# Recognition of an ASCH domain-containing protein by a minibinder

A tyrosine on a helix of the target, a bacterial ASCH domain-containing protein, offered its broad aromatic ring to an 84-residue minibinder. Around it lay charged side chains, tryptophans and loops with exposed backbone.

Target sequence: MRALSIRQPWAWLVVNGYKNIENRTWSTNFRGRVYVHAGQRMVPDDYPEQRQYLASAGIVIPSTLDRGAIVGEVTITGCISASQSPWFCGPYGFTLEDPVAYEAPVPCRGQLGFFKVDELLFKR

Starting binder: MSEEELQRQALEFKNRLLSDPEFRRRLRRAWRSGGSGVAIIYRDRNLLREFDRFLAERGLGEYAEAIKEFVIIMLDLGRPSDDQ

The predicted pose of the binder on its target:
């Protein structure tokens, strides 16, 4: 199963079912299940206001987030170039369904694009 | 007016902005420099005039700040993970 690296806090929002579009500068024909890898870098700044907005909608982002690790999985069902979703900015959006958040992160280095991971990391 | 309707109006204007490749380029530049959608909106006088016209056409002038705030939030929530 492949992985896709997503910056925090968006990785958390995806695996917990709040964010169902992943914006990318490239398109894909890939459809299927992927691990969600939380990247080492955070989105730079400016999410205090987004955090307040999301909290008013019942979405409370933890103050501490896992990074450099696989944090769950999700199904990529499509790739769109237009959407009415507030989560969409584009130019491409991967549509996401059936998120699962892992209770414990699986430390792992990220790579560009879709990448394979050593399945032995998930033994036990 | 309901908060849901204000958000729908903000989303419509956000999508109008995103249809302009020049706006997309400025937004991406602002994100790379550590800025947010706020910096672009507050510095672009033509964009602010367009926003005011959008509101006037819809009778939404009294909701200007609320709608502007939602536009900024929605732009930043849509920031691509690969915008380095």

All structures and outcomes described here were computed, and none was confirmed by experiment.

That tyrosine, Tyr53, met Phe70, Ile73 and Leu77 of the binder's fifth helix. The binder's first two helices lay against the target loop from Gln84 to Cys89, while its C-terminal tail reached target Arg7 and the stretch from Glu22 to Trp26. Each variant was made from the current lead, initially the starting binder, and compared with it.

## The periphery and the tail

The first variant changed Val38 to Ala in the third helix and Glu62 to Ala in a loop. Neither residue had been in lasting contact with the target. The pair made no appreciable difference to predicted binding and was set aside. Both alanines also stayed clear of the target, although binder Asp76 now rested against target Tyr47.

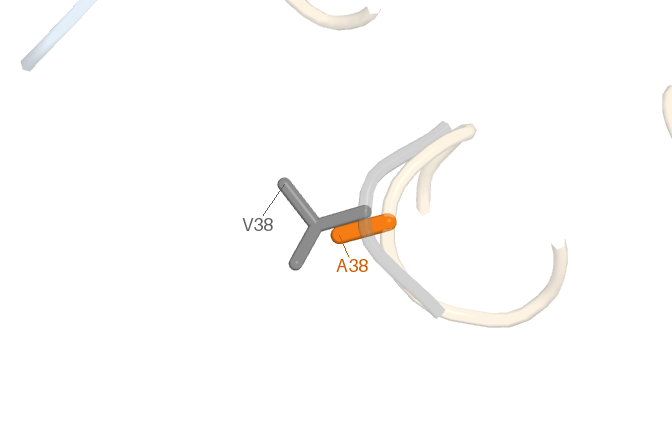
Val38 to Ala, with the old side chain gray and the new one orange; target residues, blue in other close-ups, are too distant to appear. Each close-up shows one of several predicted models, with close polar atoms joined by dashes; some don't hold up in repeat predictions, and the text doesn't count them.

In the tail, Ser81 to Arg was combined with Gln84 to Arg. The serine had nestled against target Ile6 and Arg7, hydrogen bonding to the Arg7 backbone and to Glu22, while the glutamine grazed target Arg41. This binder was predicted to engage the target far less tightly than the current lead. It could not be placed reliably, but arginine was plausibly too bulky for the serine's niche, and added positive charge would be unwelcome near target Arg7.

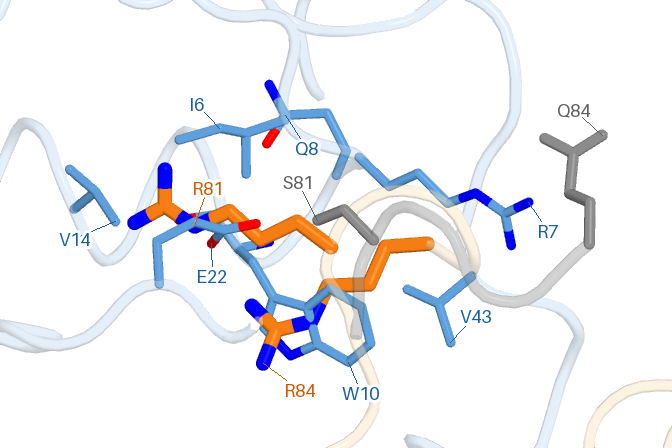
Ser81 to Arg and Gln84 to Arg, laid onto the earlier pose, with target Ile6, Arg7, Trp10 and Glu22.

Val38 to Ala, away from the interface, was next paired with Gln84 to Asp, at the tail position that skimmed target Arg41. Tighter binding was computed, and the variant became the current lead. Asp84 lightly touched target Arg7, and binder Asn15 gained a hydrogen bond to the target's own Gln84. Attraction between aspartate and arginine is a reasonable explanation, though neither replacement was tested alone.

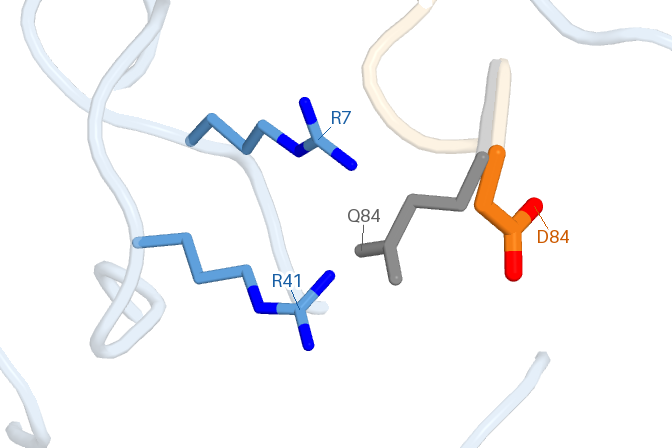
Binder Gln84 to Asp, with target Arg7 and Arg41.

## The helices flanking target Tyr53

On the first helix, Gln7 to Ile altered a residue lying against target Tyr53, and Leu11 to Arg one that brushed target Gln84, Ser85 and Pro86. Predicted binding after these replacements was greatly reduced. Ile7 scarcely reached the tyrosine, while Arg11 leaned on target Gln84 and hydrogen bonded to its backbone. Either the looser ring contact or the long, charged arginine could have been responsible.

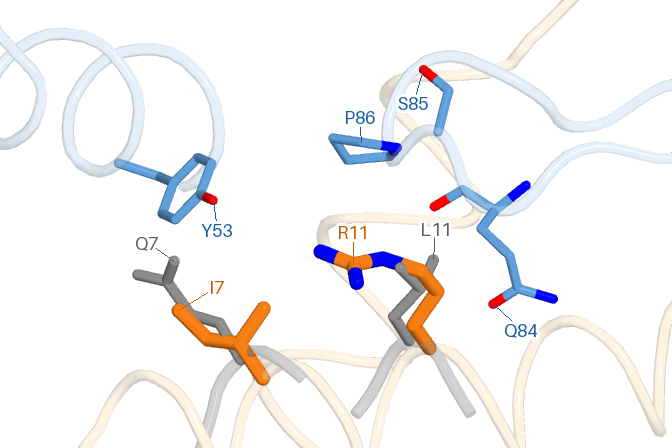
Gln7 to Ile and Leu11 to Arg, with target Tyr53, Gln84, Ser85 and Pro86.

Leu77 to Met came with Asp82 to Asn. The leucine had sat among target Trp10, Gln50, Tyr53, Leu54 and Trp87; the tail aspartate had lain against target Arg24 and Thr25, hydrogen bonding to Thr25 and Trp26. Together the replacements made modelled binding far worse. Met77 touched target Tyr53, Pro86 and Trp87, leaving the rest of the pocket, and Asn82 kept only the Arg24 contact. Poorer pocket filling and lost hydrogen bonds may both have contributed.

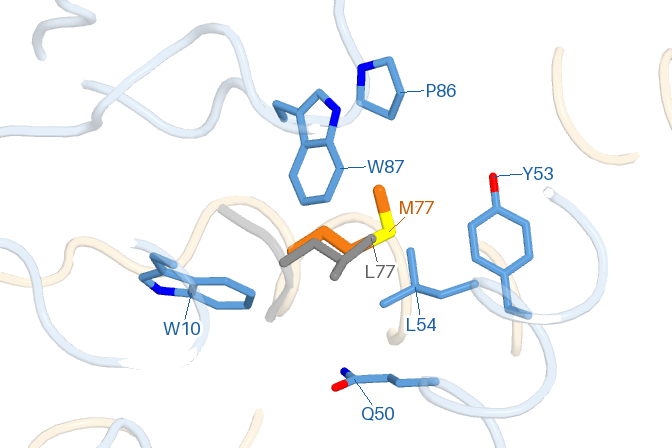
Leu77 to Met, with target Trp10, Gln50, Tyr53, Leu54, Pro86 and Trp87.

Another variant changed Leu11 to Val, at the loose contact with target Gln84 to Pro86, and Ile73 to Ser, beside target Tyr53. It was predicted to hold the target more tightly and became the current lead. Val11 settled against target Gln84 and Pro86, and binder Asn15 moved its hydrogen bond to the backbone of target Ser83. Ser73 still touched the tyrosine and added hydrogen bonds to the backbone of target Glu49 and Gln50. Smaller side chains may have allowed closer seating, although their contributions could not be separated.

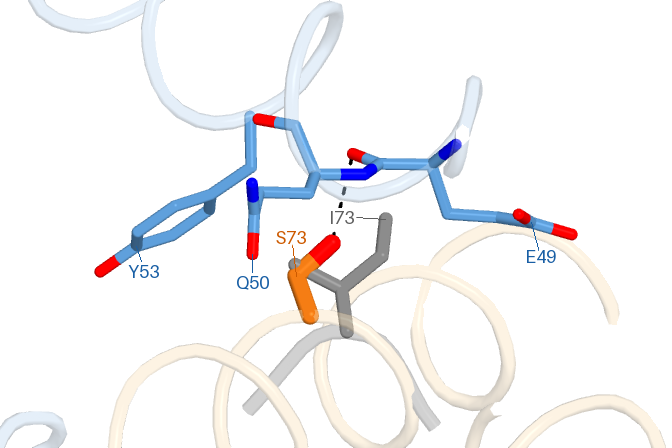
Ile73 to Ser, with target Glu49, Gln50 and Tyr53.

Gln7, now only glancing off target Tyr53, was changed to Arg, and Val11, against target Gln84 and Pro86, was returned to Leu. Much weaker binding was computed. Arg7 lay on the tyrosine and hydrogen bonded to target Ser56, but Leu11 kept only the proline contact, and binder Asn15 switched back to target Gln84. This fitted a preference for valine at position 11, without excluding a penalty from the arginine.

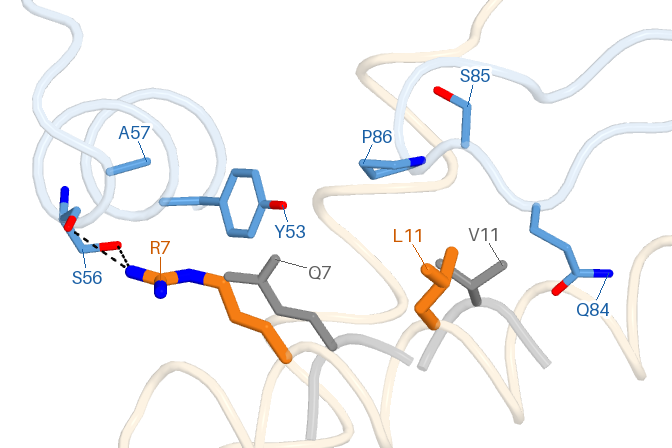
Gln7 to Arg and Val11 to Leu, with target Tyr53, Ser56, Gln84 and Pro86.

Leu77 to Tyr was made alone, in the pocket lined by target Gln50, Tyr53, Leu54 and Trp87. Binding afterward was predicted to be reduced. Tyr77 kept those neighbors and added a hydrogen bond to the Gln50 backbone, so the contacts did not explain the loss. A rigid, polar ring may have fitted less comfortably than leucine.

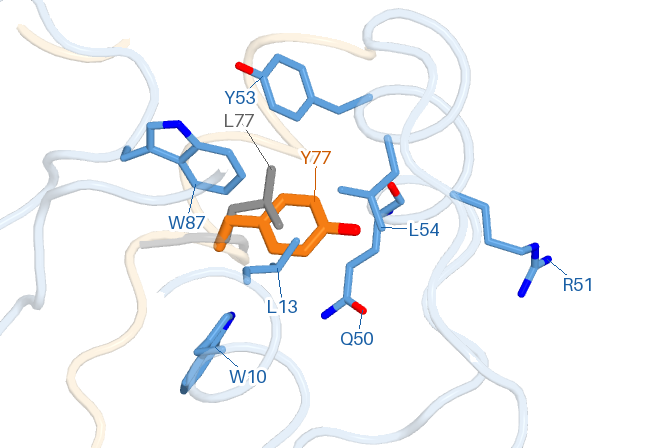
Leu77 to Tyr, with target Trp10, Gln50, Tyr53, Leu54 and Trp87.

## The target's Cys89 loop and the end of the binder's fifth helix

Leu18 to Val shortened a first-helix side chain resting on target Cys89, while Gly78 to Asp added one where the binder backbone hydrogen bonded to target Asn23. The pair made predicted binding far worse, and no dependable arrangement of the complex emerged. Valine may have fallen short of the cysteine, or aspartate may have crowded a helix end suited to glycine.

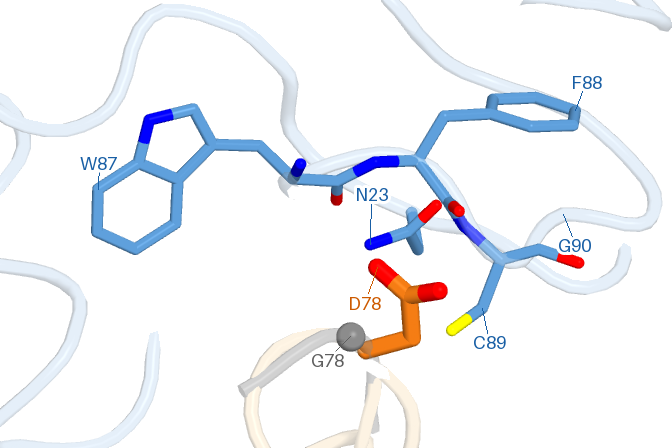
Gly78 to Asp, laid onto the earlier pose, with target Asn23, Trp87, Phe88 and Cys89.

In the binder's second helix, Arg24 to Tyr replaced a hydrogen bond donor to the backbone of target Cys89. The variant was expected to engage the target about as tightly as the current lead, which was retained. Tyr24 bonded to the backbone of target Gly90 and rested on Pro91, apparently a fair exchange.

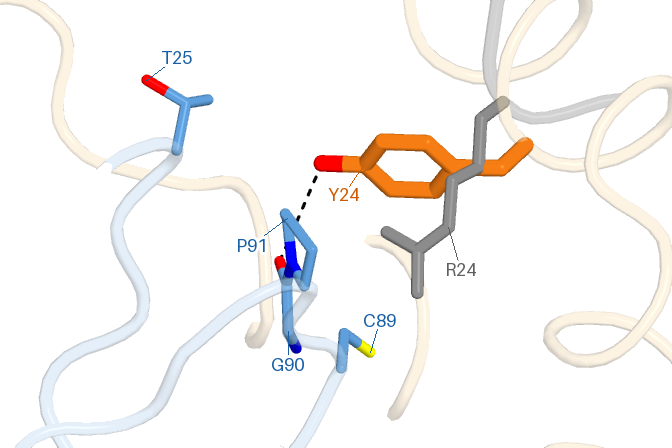
Binder Arg24 to Tyr, with target Cys89, Gly90 and Pro91.

Asp76 to Asn neutralized a fifth-helix residue in marginal contact with target Trp10, Tyr47 and Gln50. Computed binding was essentially unaltered, and the replacement was not kept. Asn76 lay against target Tyr47, and the charge at this edge seemed to matter little.

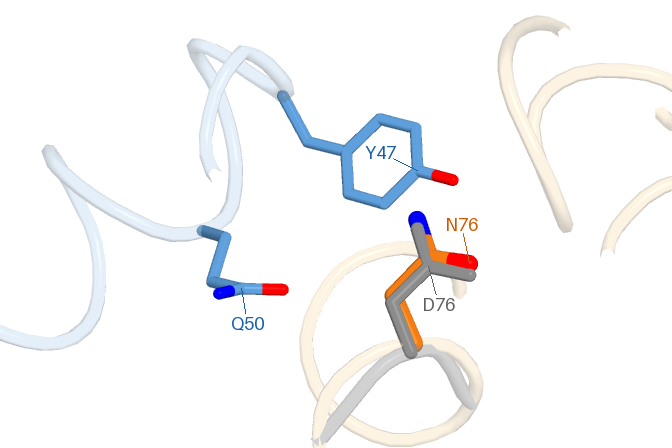
Asp76 to Asn, with target Tyr47 and Gln50.

Lys14 to Arg, in the first helix, accompanied Tyr42 to His, in the third. The lysine had hydrogen bonded to the backbone of target Ser85 and Phe88, and the tyrosine had just reached target Glu49. Predicted binding fell sharply. Arg14 added bonds to the backbone of target Ser83 and Pro86, and His42 bonded to Glu49, but binder Val11 lost its contact with Pro86. These mostly richer contacts did not account for the decline.

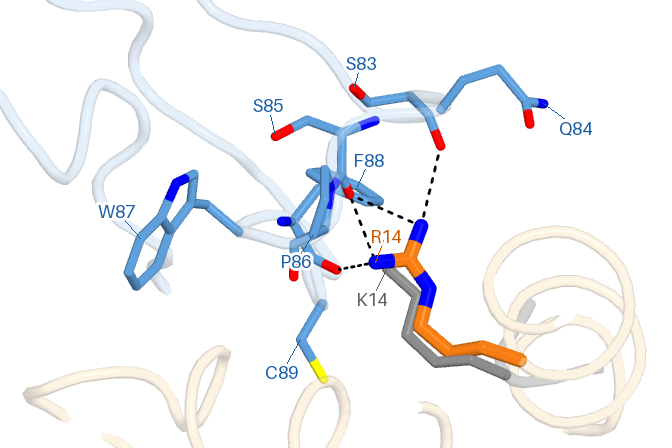
Lys14 to Arg, with the target loop from Ser83 to Cys89.

Asn15 to Arg changed the adjacent binder residue, which had hydrogen bonded to the backbone of target Ser83. It made the binder bind far worse in the prediction. Arg15 lost that bond and merely skimmed target Ser83 and Gln84, suggesting that the short amide matched a distance that arginine overshot.

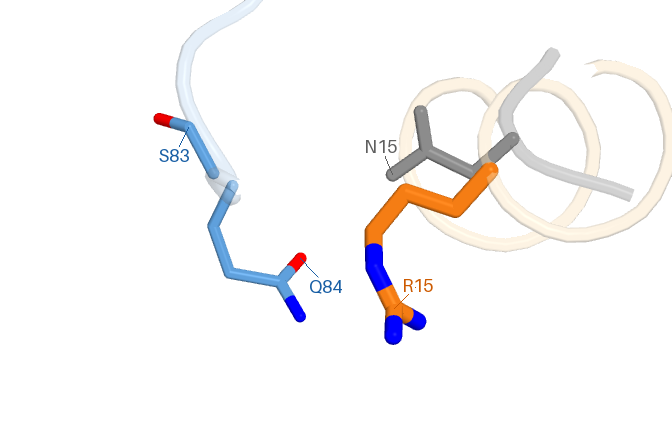
Asn15 to Arg, with target Ser83 and Gln84.

## The edge at target Glu49

Glu69 to Ala trimmed a fifth-helix side chain that had lain against target Glu49. The binder bearing it was predicted to engage the target more tightly and became the current lead. Ala69 hardly touched the glutamate and found no new partner, so the gain probably came from relieving repulsion between two carboxylates.

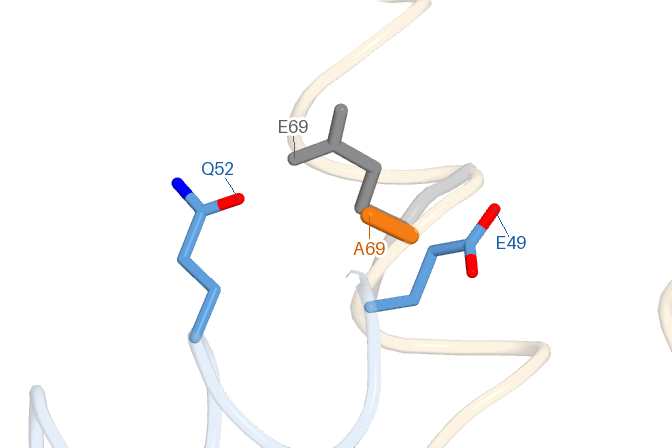
Glu69 to Ala, with target Glu49 and Gln52.

Ala69 to Tyr, at that faint contact, was then combined with Asp84 to Gln, at a tail residue that by now formed a salt bridge with target Arg7. Weaker binding was computed. Tyr69 spread over target Glu49, Gln52 and Tyr53, bonding to the backbone of the latter two. However, the salt bridge vanished, as did hydrogen bonds from binder Tyr42 to target Glu49 and from binder Ser73 to target Gln50. The lost charge, the added bulk or both may have outweighed the new contacts.

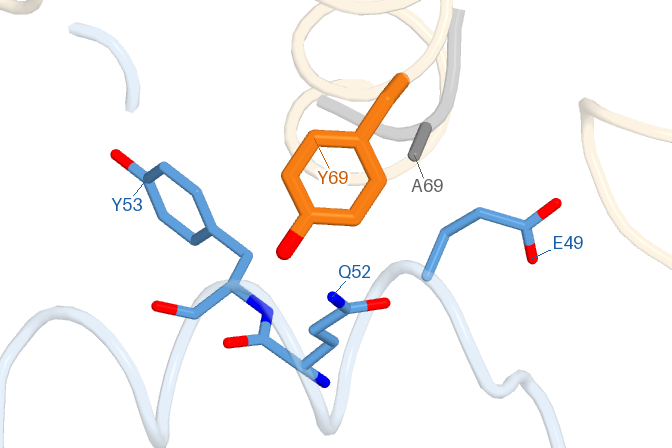
Ala69 to Tyr, with target Glu49, Gln52 and Tyr53.

## The central pocket and surrounding backbone

Lys14 to Tyr was paired with Leu77 to Tyr. The lysine had bonded to the backbone of target Ser85 and Phe88, and the leucine had filled the pocket between target Gln50, Tyr53, Leu54 and Trp87. Predicted binding was greatly reduced, and the binder's placement became uncertain. Tyr77 had already been unfavorable alone, and removing lysine's ammonium group from the loop's carbonyls may have compounded the loss.

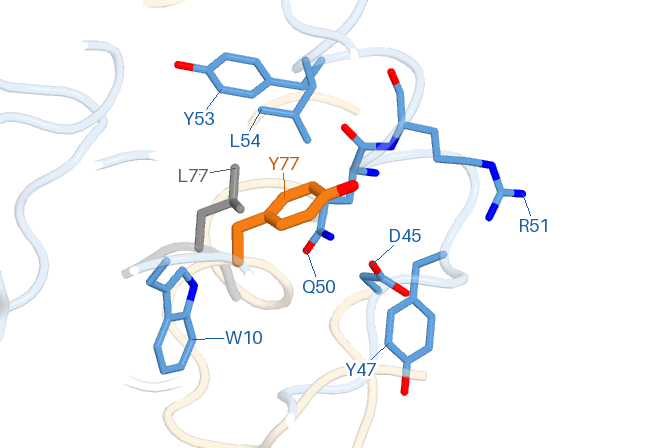
Leu77 to Tyr, laid onto the earlier pose, with target Trp10, Gln50, Tyr53 and Leu54.

Leu18 to Met and Arg24 to Lys altered the binder's two contacts with target Cys89, one nonpolar and one a hydrogen bond to its backbone. They made modelled binding far worse. Met18 only grazed the cysteine, Lys24 had no lasting partner, and binder Met74 and Leu77 parted from target Tyr53 and Leu54, respectively. Conserving hydrophobicity and charge apparently did not make up for altered shape and reach.

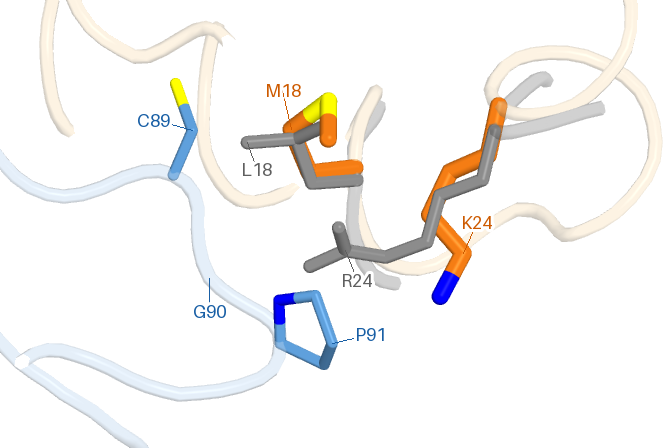
Binder Leu18 to Met and Arg24 to Lys, with target Cys89, Gly90 and Pro91.

Asp82 to Gln lengthened and neutralized the tail residue that touched target Arg24 and hydrogen bonded to Thr25 and Trp26. This variant was expected to bind less tightly than the current lead. Gln82 abandoned those partners for target Leu112, and binder Pro80 lost contact with target Arg24. Since asparagine had also forfeited the hydrogen bonds, the site seemed to favor a short carboxylate.

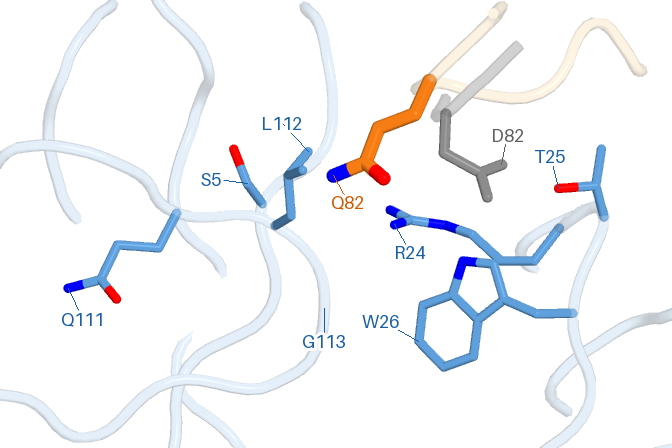
Asp82 to Gln, with target Arg24, Thr25, Trp26 and Leu112.

Ser73 to Thr added a methyl group to the residue that touched target Tyr53 and bonded to the backbone of Glu49 and Gln50. The computed result was weaker binding. Thr73 rested on target Gln50 and Tyr53 but made neither hydrogen bond, and binder Tyr42, Ile72 and Met74 lost contacts with the same target helix. The branched side chain probably hindered a close approach, as the original isoleucine may have done.

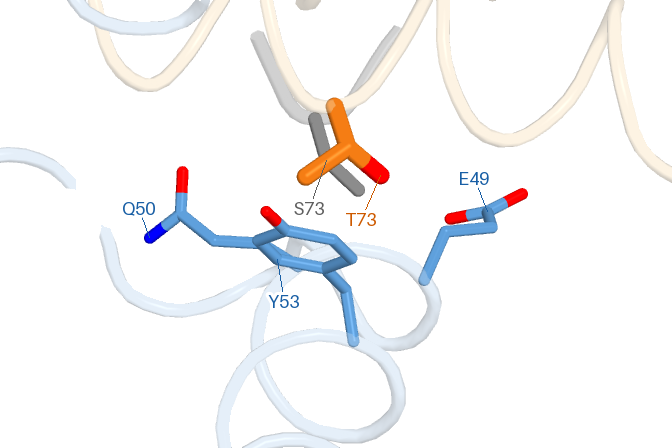
Ser73 to Thr, with target Glu49, Gln50 and Tyr53.

## The interface as a whole

The best design carried Leu11 to Val, Val38 to Ala, Glu69 to Ala, Ile73 to Ser and Gln84 to Asp, and was predicted to bind far better than the starting binder.

Final binder: MSEEELQRQAVEFKNRLLSDPEFRRRLRRAWRSGGSGAAIIYRDRNLLREFDRFLAERGLGEYAEAIKAFVISMLDLGRPSDDD

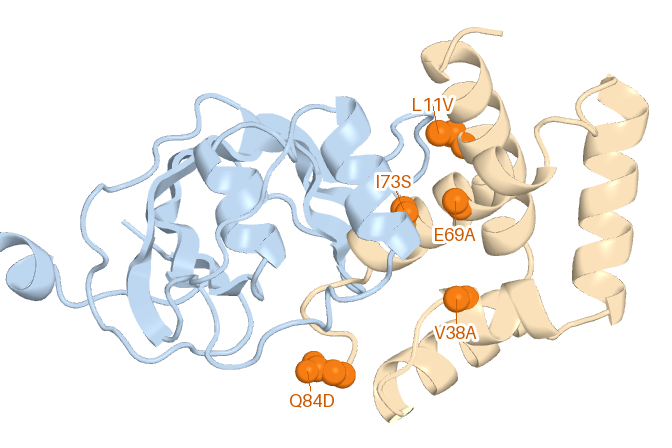
The final complex, with the target pale blue, the binder pale orange and side chains that differ from the start as orange spheres.

At the center, the predictions favored nonpolar packing around target Tyr53, with leucine at binder position 77 in the adjoining pocket, serine at 73 reaching the target backbone, and a small, uncharged residue at 69 beside target Glu49. Along the target's Ser83 to Cys89 loop, they favored binder Val11 and Leu18 for packing and Lys14 and Asn15 for hydrogen bonds to backbone, although only Asn15 was tested alone. Binder position 24 accepted arginine or tyrosine, and 76 aspartate or asparagine.

Toward the tail, the favored binder kept small residues at 78 and 81, with aspartate at 82 for target Thr25 and Trp26 and at 84 for target Arg7. The predictions argued against branching at 73, tyrosine at 77, an acid at 69 and amides at 82. Every variant that put a new arginine on the first helix or the tail was predicted to bind far worse, even when it gained hydrogen bonds.